# Reshaping a minibinder against a thioredoxin family protein

The target was a thioredoxin family protein from Lyngbya confervoides, or possibly one domain of it. The site spanned a short helix, neighbouring strands and their loops.

Target sequence: MPVLVSFWAPWCGLCRIVEPMLQQFHATSAPALKLVKINADENLSLARLYQLKSIPALFLFVQGELVYRQDLLGDRHHIQASLAELVNCLGLVAR

Starting 67-residue minibinder: GPNSESPEAALQVLRFMLRQAREAKKQGKLSKKEIKKAMKQAKEDLKKEFGDVDFSDFDKAVEEVLQ

A model of the two together, with the target as the first chain:
Amino acid sequence: MPVLVSFWAPWCGLCRIVEPMLQQFHATSAPALKLVKINADENLSLARLYQLKSIPALFLFVQGELVYRQDLLGDRHHIQASLAELVNCLGLVAR
Amino acid sequence: GPNSESPEAALQVLRFMLRQAREAKKQGKLSKKEIKKAMKQAKEDLKKEFGDVDFSDFDKAVEEVLQ
Repeated sequence: MPVLVSFWAPWCGLCRIVEPMLQQFHATSAPALKLVKINADENLSLARLYQLKSIPALFLFVQGELVYRQDLLGDRHHIQASLAELVNCLGLVAR
Repeated sequence: GPNSESPEAALQVLRFMLRQAREAKKQGKLSKKEIKKAMKQAKEDLKKEFGDVDFSDFDKAVEEVLQ
């Protein structure tokens, strides 16, 4: 089962835009995907460990390996582009 | 969320995170206290999404890293 980890924080305004986009993506394009949210504000050590450039950040794990990472999501267009890349990573070209 | 049929997926993500934390500790980039806090929060977040997961082996692995 693929796991998509979304790093978020309470101070992150863009994270409020990302959340509904991820829920829609999960429901319509990738229902077999497990979506996980990690509060990076309470996990500063994890943010430092991965050297996250910004929040929100998206990590895709397949069979325990990190196969996709995006941590430079500056606006809605970057989020949309990242979701399109996830479709390609998962082979989800049609529903 | 509802029962996941793949609790192994949660443990695989946690093991990856612990491997990275172990390497960061070895390089002096993370302290034992930071790792303990990070792993505790990651377990709580994954438990919310995967439900009942047996963390006993992961907890032992964390303690080995913290020693």

All structures and binding outcomes here were predicted by computation, not measured. Each trial made replacements in the best binder so far, called the reference, and was compared with it.

## Helix 1 and the loops

The first trial, M17Q, changed a helix 1 methionine that rested against the target's Tyr50. In simulations of the complex, the variant was predicted to bind less favorably than the reference. No reliable pose emerged, but a polar amide was probably a poor substitute for a greasy side chain beside that ring.

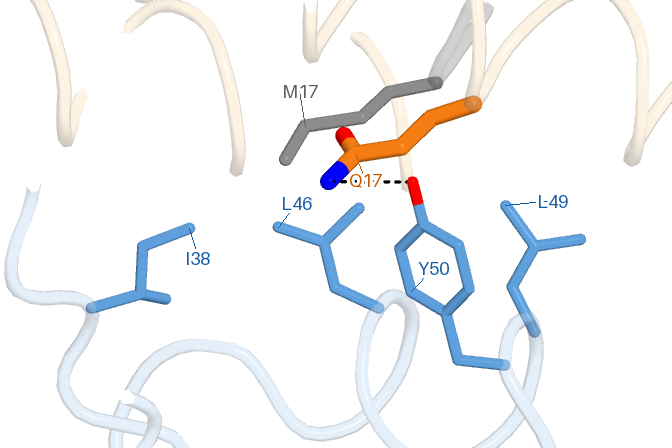
M17Q near the target's Leu46, Leu49 and Tyr50, with the old side chain gray, the new one orange and target residues blue. These views use one predicted model apiece and draw its polar contacts as dashes; the discussion ignores those that don't recur across predictions.

S4T altered a loop serine that only grazed the target's Met1. Predicted binding was diminished. The variant found no dependable placement, which so marginal a contact did not explain.

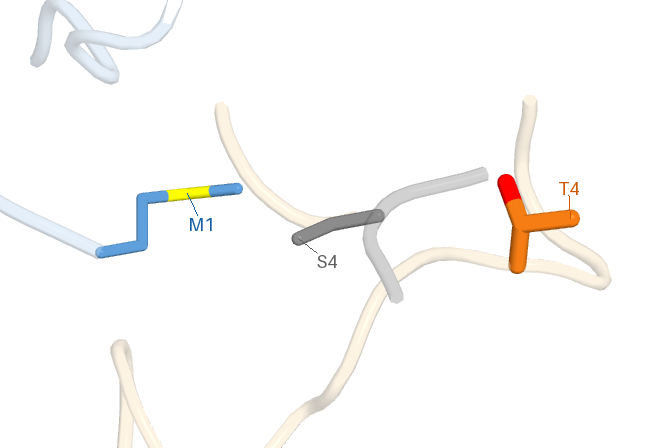
S4T, overlaid on the earlier pose, beside the target's Met1.

K29R replaced a lysine between the helices that brushed the target's Arg48 and Gln51. Modelled binding improved greatly, and this variant became the reference. Arg29 lay against the target's Gln51, and its backbone hydrogen-bonded to Arg48. Arginine's broad, flat tip may have seated the loop better.

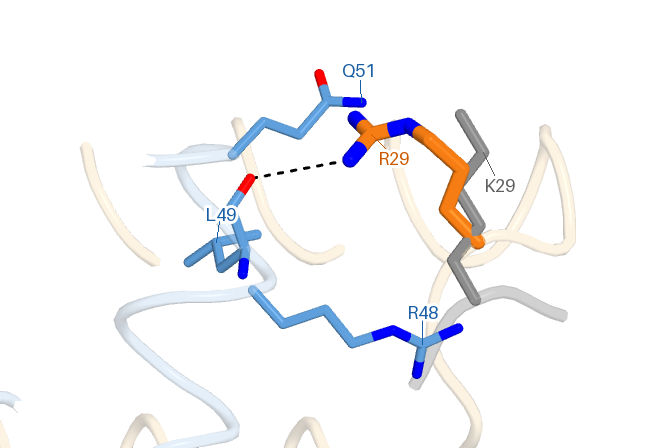
K29R with the target's Arg48, Leu49 and Gln51.

## Helix 2 and the adjoining contacts

E34L removed a helix 2 glutamate that formed a salt bridge with the target's Arg48. The variant was predicted to bind less strongly than the reference. Leucine hardly reached the target's Ser45 and Arg48, and the binder's Arg29 lost its contacts. The charge pair had likely steadied this whole corner.

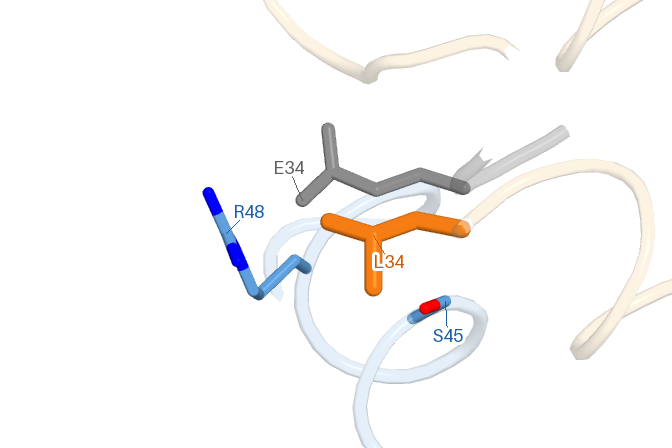
E34L with the target's Ser45 and Arg48.

Q41T and E49I came together in helix 2. Gln41 had touched the target's Asn43, while Glu49 lay on Val36 and hydrogen-bonded through its backbone to Lys34. In the model, this binder fell far short of the reference. Both new residues kept the packing, but the bond to Lys34 disappeared. Two beta-branched side chains may have strained the helix, though neither could be blamed alone.

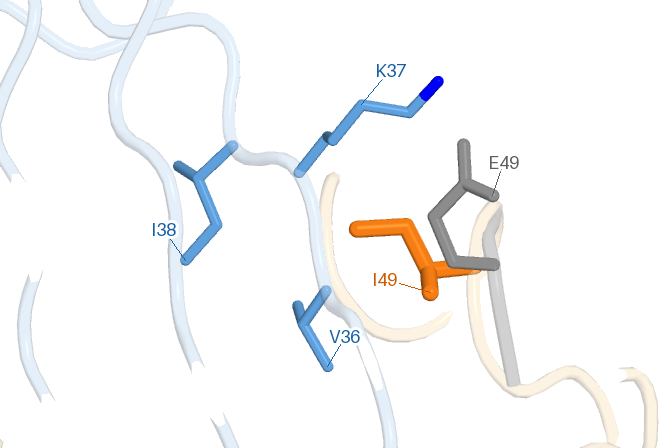
E49I, with the old binder overlaid on the new pose, near the target's Val36, Lys37 and Ile38.

A38R enlarged an alanine that nestled against the target's Ser45 and Leu46, its backbone bonded to Asn43. The simulated complex was much less favorable than the reference. No trustworthy pose remained, suggesting that arginine could not fit where helix 2 approached the target so closely.

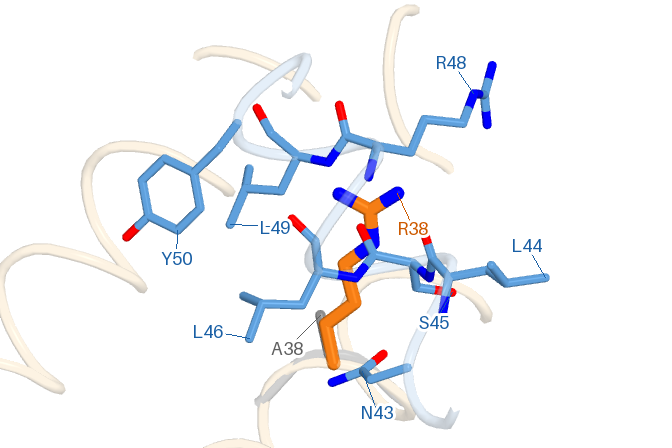
A38R, overlaid on the earlier pose, near the target's Asn43, Ser45, Leu46 and Leu49.

L30I and F50D changed a loop leucine lying on the target's Arg48 and Leu49, and a helix 2 phenylalanine lying on Val3 and Lys34. Computed binding was sharply diminished. Ile30 retained only Leu49, and Asp50 made no lasting contact. A charge facing a nonpolar patch was plausibly costly, but the replacements were not separated.

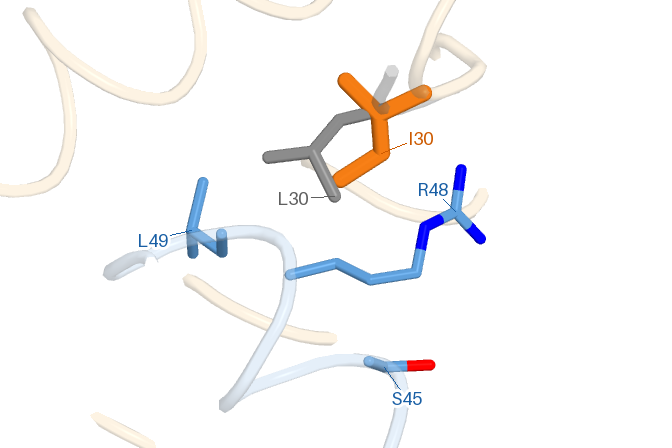
L30I with the target's Ser45, Arg48 and Leu49.

R19E and R29M replaced two arginines: Arg19 in helix 1, paired with the target's Glu65, and Arg29, which met Arg48 and Gln51. Binding was expected to deteriorate greatly. Met29 kept the loop contacts, whereas Glu19 had no stable partner. Repulsion from the target's Glu65 was one possible cause, and the loss of Arg29's polar tip another.

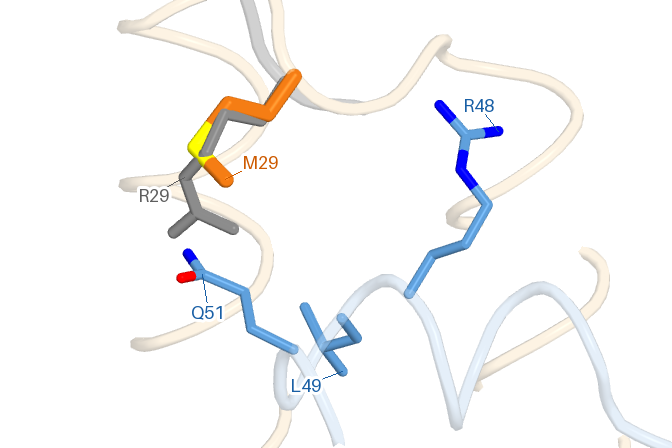
R29M with the target's Arg48, Leu49 and Gln51.

A38S added a hydroxyl to the alanine beside the target's Asn43, Ser45 and Leu46. The variant was computed to bind less strongly than the reference. Serine kept the packing but lost the backbone bond to Asn43. Together with the arginine trial, this suggested a position suited to something small and nonpolar.

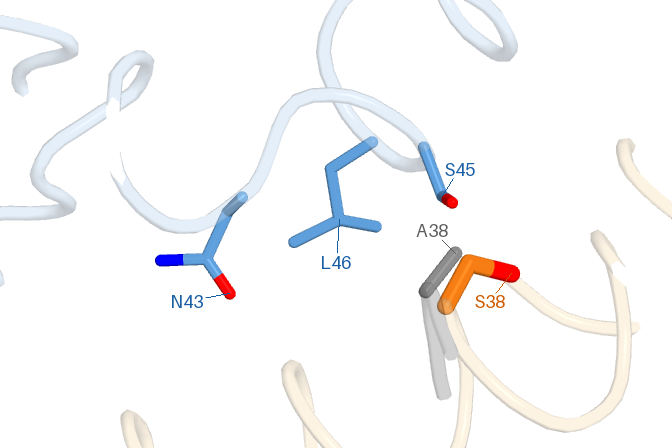
A38S with the target's Asn43, Ser45 and Leu46.

## Around the target's short helix

D45E lengthened a helix 2 aspartate that touched the target's Ile38. This binder outperformed the reference in the prediction and took its place. Glu45 kept that contact and also hydrogen-bonded to the target's Asn43, probably thanks to its extra methylene. The side chains of the binder's Arg29 and Gln41 now bonded to the backbone of the target's helix.

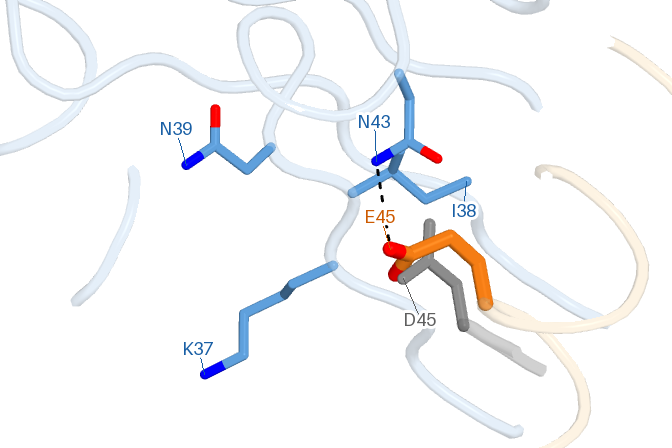
D45E with the target's Ile38, Asn39 and Asn43.

Q41E charged a glutamine that touched the target's Asn43 and bonded to the backbone of Ser45 and Leu46. In simulations, the variant was predicted to bind about as favorably as the reference, which was retained. Glutamate kept those bonds, presumably because either side chain could accept hydrogen bonds from backbone amides at the start of a helix.

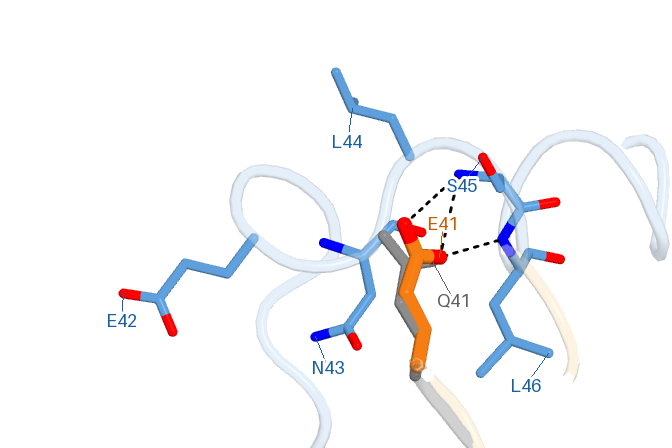
Q41E with the target's Asn43, Ser45 and Leu46.

Q20V replaced a helix 1 glutamine that skimmed the target's Leu49 and Tyr50. Predicted binding was essentially preserved, and the reference stayed. Valine sat more snugly against both, a gain perhaps offset by its weaker preference for helices.

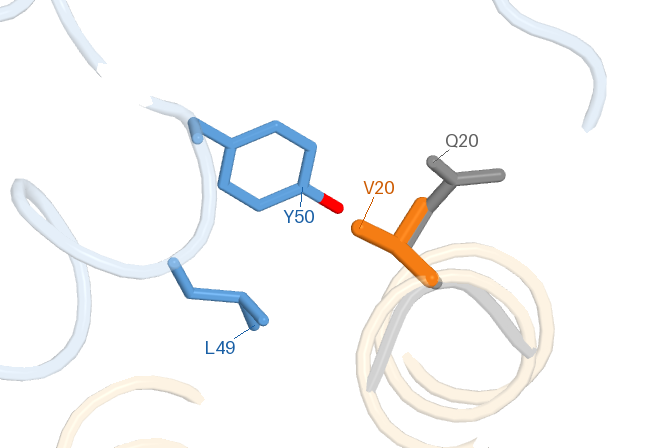
Q20V with the target's Leu49 and Tyr50.

Q20K changed the same lightly engaged glutamine, while E45D shortened the glutamate touching the target's Ile38 and Asn43. Modelled binding deteriorated greatly. Lys20 met the target's Leu49, Asp45 no longer reached Asn43, and the binder's Arg29 lost its bonds to the target's backbone. Undoing D45E likely contributed, though the lysine's share was unknown.

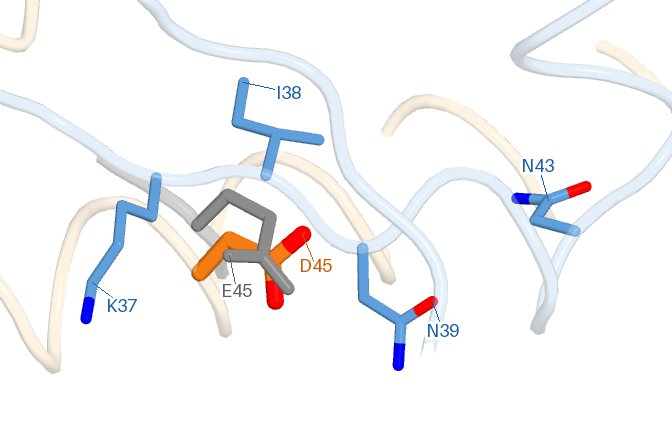
E45D with the target's Ile38, Asn39 and Asn43.

## The two helices and the target's strands

L30V and F50L shrank the leucine on the target's Arg48 and Leu49 and the phenylalanine on Val3 and Lys34. The variant was predicted to bind less strongly than the reference. Leu50 kept its partners and added the target's Val36, but Val30 lost Arg48 and the neighbouring Arg29 came loose. A disturbed loop could account for this, although neither replacement was tested alone.

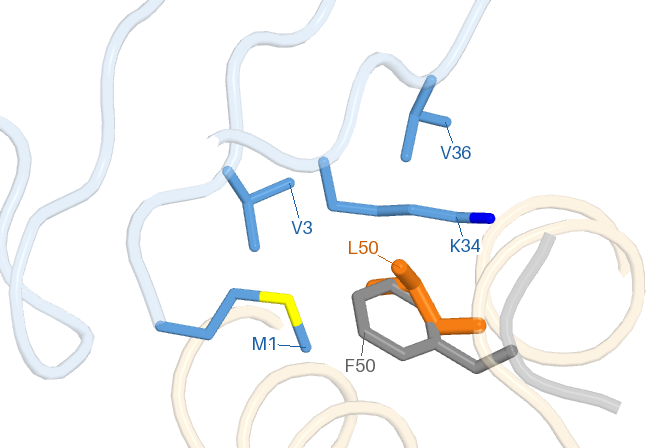
F50L with the target's Val3, Lys34 and Val36.

V13A trimmed a helix 1 valine set against the target's Val3 and Phe61. In the model, this binder badly underperformed the reference. It had no reliable pose, probably because alanine left a hydrophobic contact underfilled.

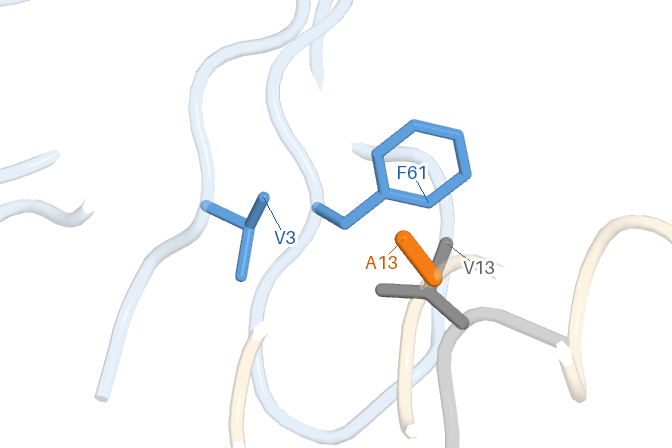
V13A with the target's Val3 and Phe61.

E45D returned with E49A. Glu45 had engaged the target's Ile38 and Asn43, and Glu49 now lay along Leu35 and Val36. The simulated complex was less favorable than the reference. Ala49 still touched the target's Val36 and made a backbone bond to Lys34, while Asp45 exchanged Asn43 for the backbone of Asn39. This again fitted a preference for the longer acid, without excluding a cost from alanine.

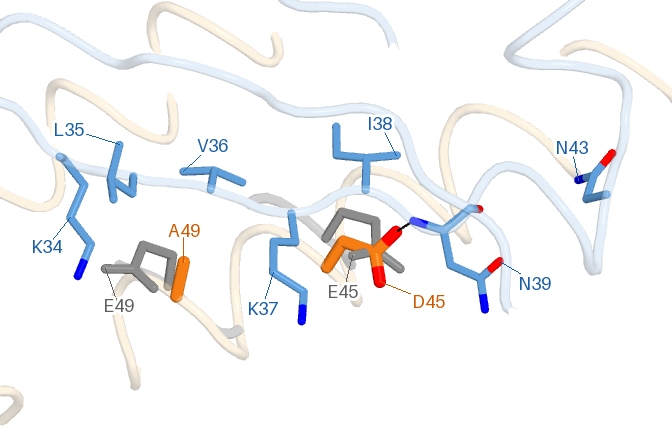
E45D and E49A with the target's Lys34, Val36, Ile38, Asn39 and Asn43.

V13M and Q41L changed the valine on the target's Val3 and Phe61 and the glutamine bonded to the backbone of Ser45 and Leu46. Computed binding was greatly diminished. Met13 traded the target's Phe61 for Val5, and Leu41 touched Asn43 but could not make the side-chain hydrogen bonds. Either loss might have been responsible.

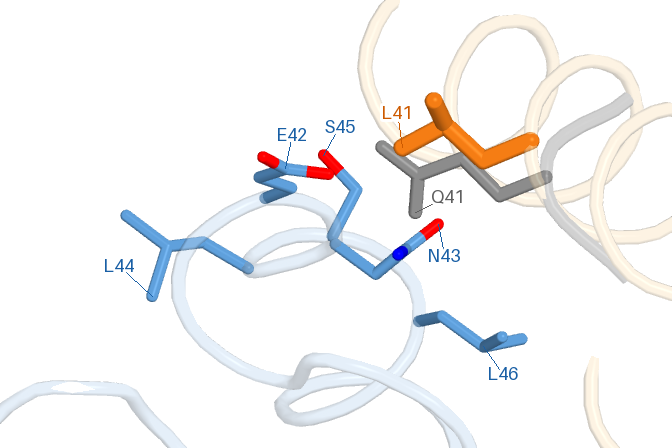
Q41L with the target's Asn43, Ser45 and Leu46.

F16S was combined with Q41E. Phe16 in helix 1 had lain against the target's Tyr50, Phe61 and Leu66, and Gln41 had bonded to the backbone of Ser45 and Leu46. Binding was expected to improve, and the variant became the reference. Glu41 kept those bonds, and Ser16 touched the target's Phe61 and bonded to the backbone of Gly64. The binder's Arg19 switched from the target's Glu65 to that same backbone, and its Met17 gained Leu46. Since Q41E alone had changed little, F16S probably supplied the gain, perhaps by letting helix 1 settle closer.

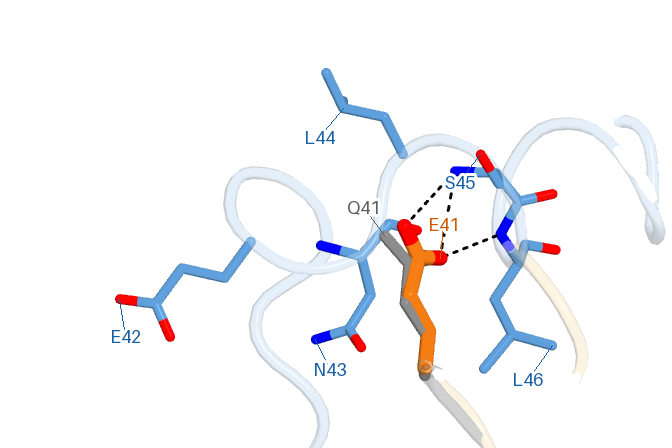
Q41E with the target's Asn43, Ser45 and Leu46.

## What this target wants from a binder

The best design carried F16S, K29R, Q41E and D45E. It had a confidently modelled interface and was predicted to bind far better than the start.

Final sequence: GPNSESPEAALQVLRSMLRQAREAKKQGRLSKKEIKKAMKEAKEELKKEFGDVDFSDFDKAVEEVLQ

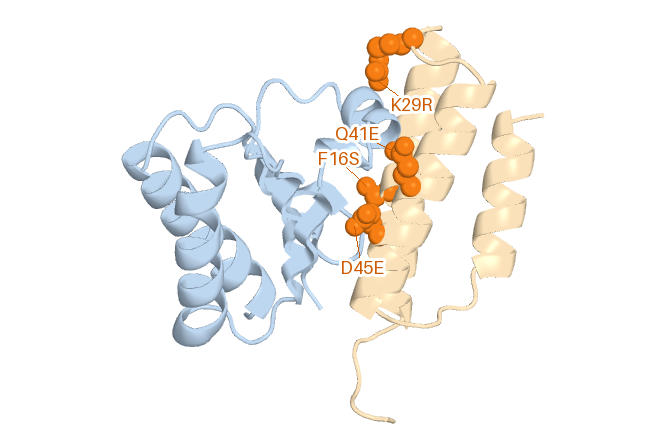
The final complex, with the target pale blue, the binder pale orange and side chains that differ from the start as orange spheres.

The predictions favored hydrophobic side chains from helix 1 at two spots: Val13 against the target's Val3 and Phe61, and Met17 against Leu46 and Tyr50. Between them, a small polar Ser16 appeared preferable to a bulky ring, at least alongside Glu41. Position 20 accepted glutamine or valine.

Around the target's short helix, the models favored Arg29 in the binder's loop, Glu34 opposite the target's Arg48, and a compact Ala38. Glutamine or glutamate at position 41 served to meet the backbone of the target's Ser45 and Leu46. Glu45 was preferred for its reach to Asn43, even with the target's like-charged Glu42 nearby. The binder's Arg19, Leu30, Glu49 and Phe50 also seemed worth keeping, though they were only ever replaced in pairs with other residues.

The predictions argued against shrinking Val13, making Met17 polar, removing the acid at position 34, shortening Glu45, or putting bulk or polarity at position 38. Even the remote Ser4 did not tolerate threonine, for reasons the contacts left unclear.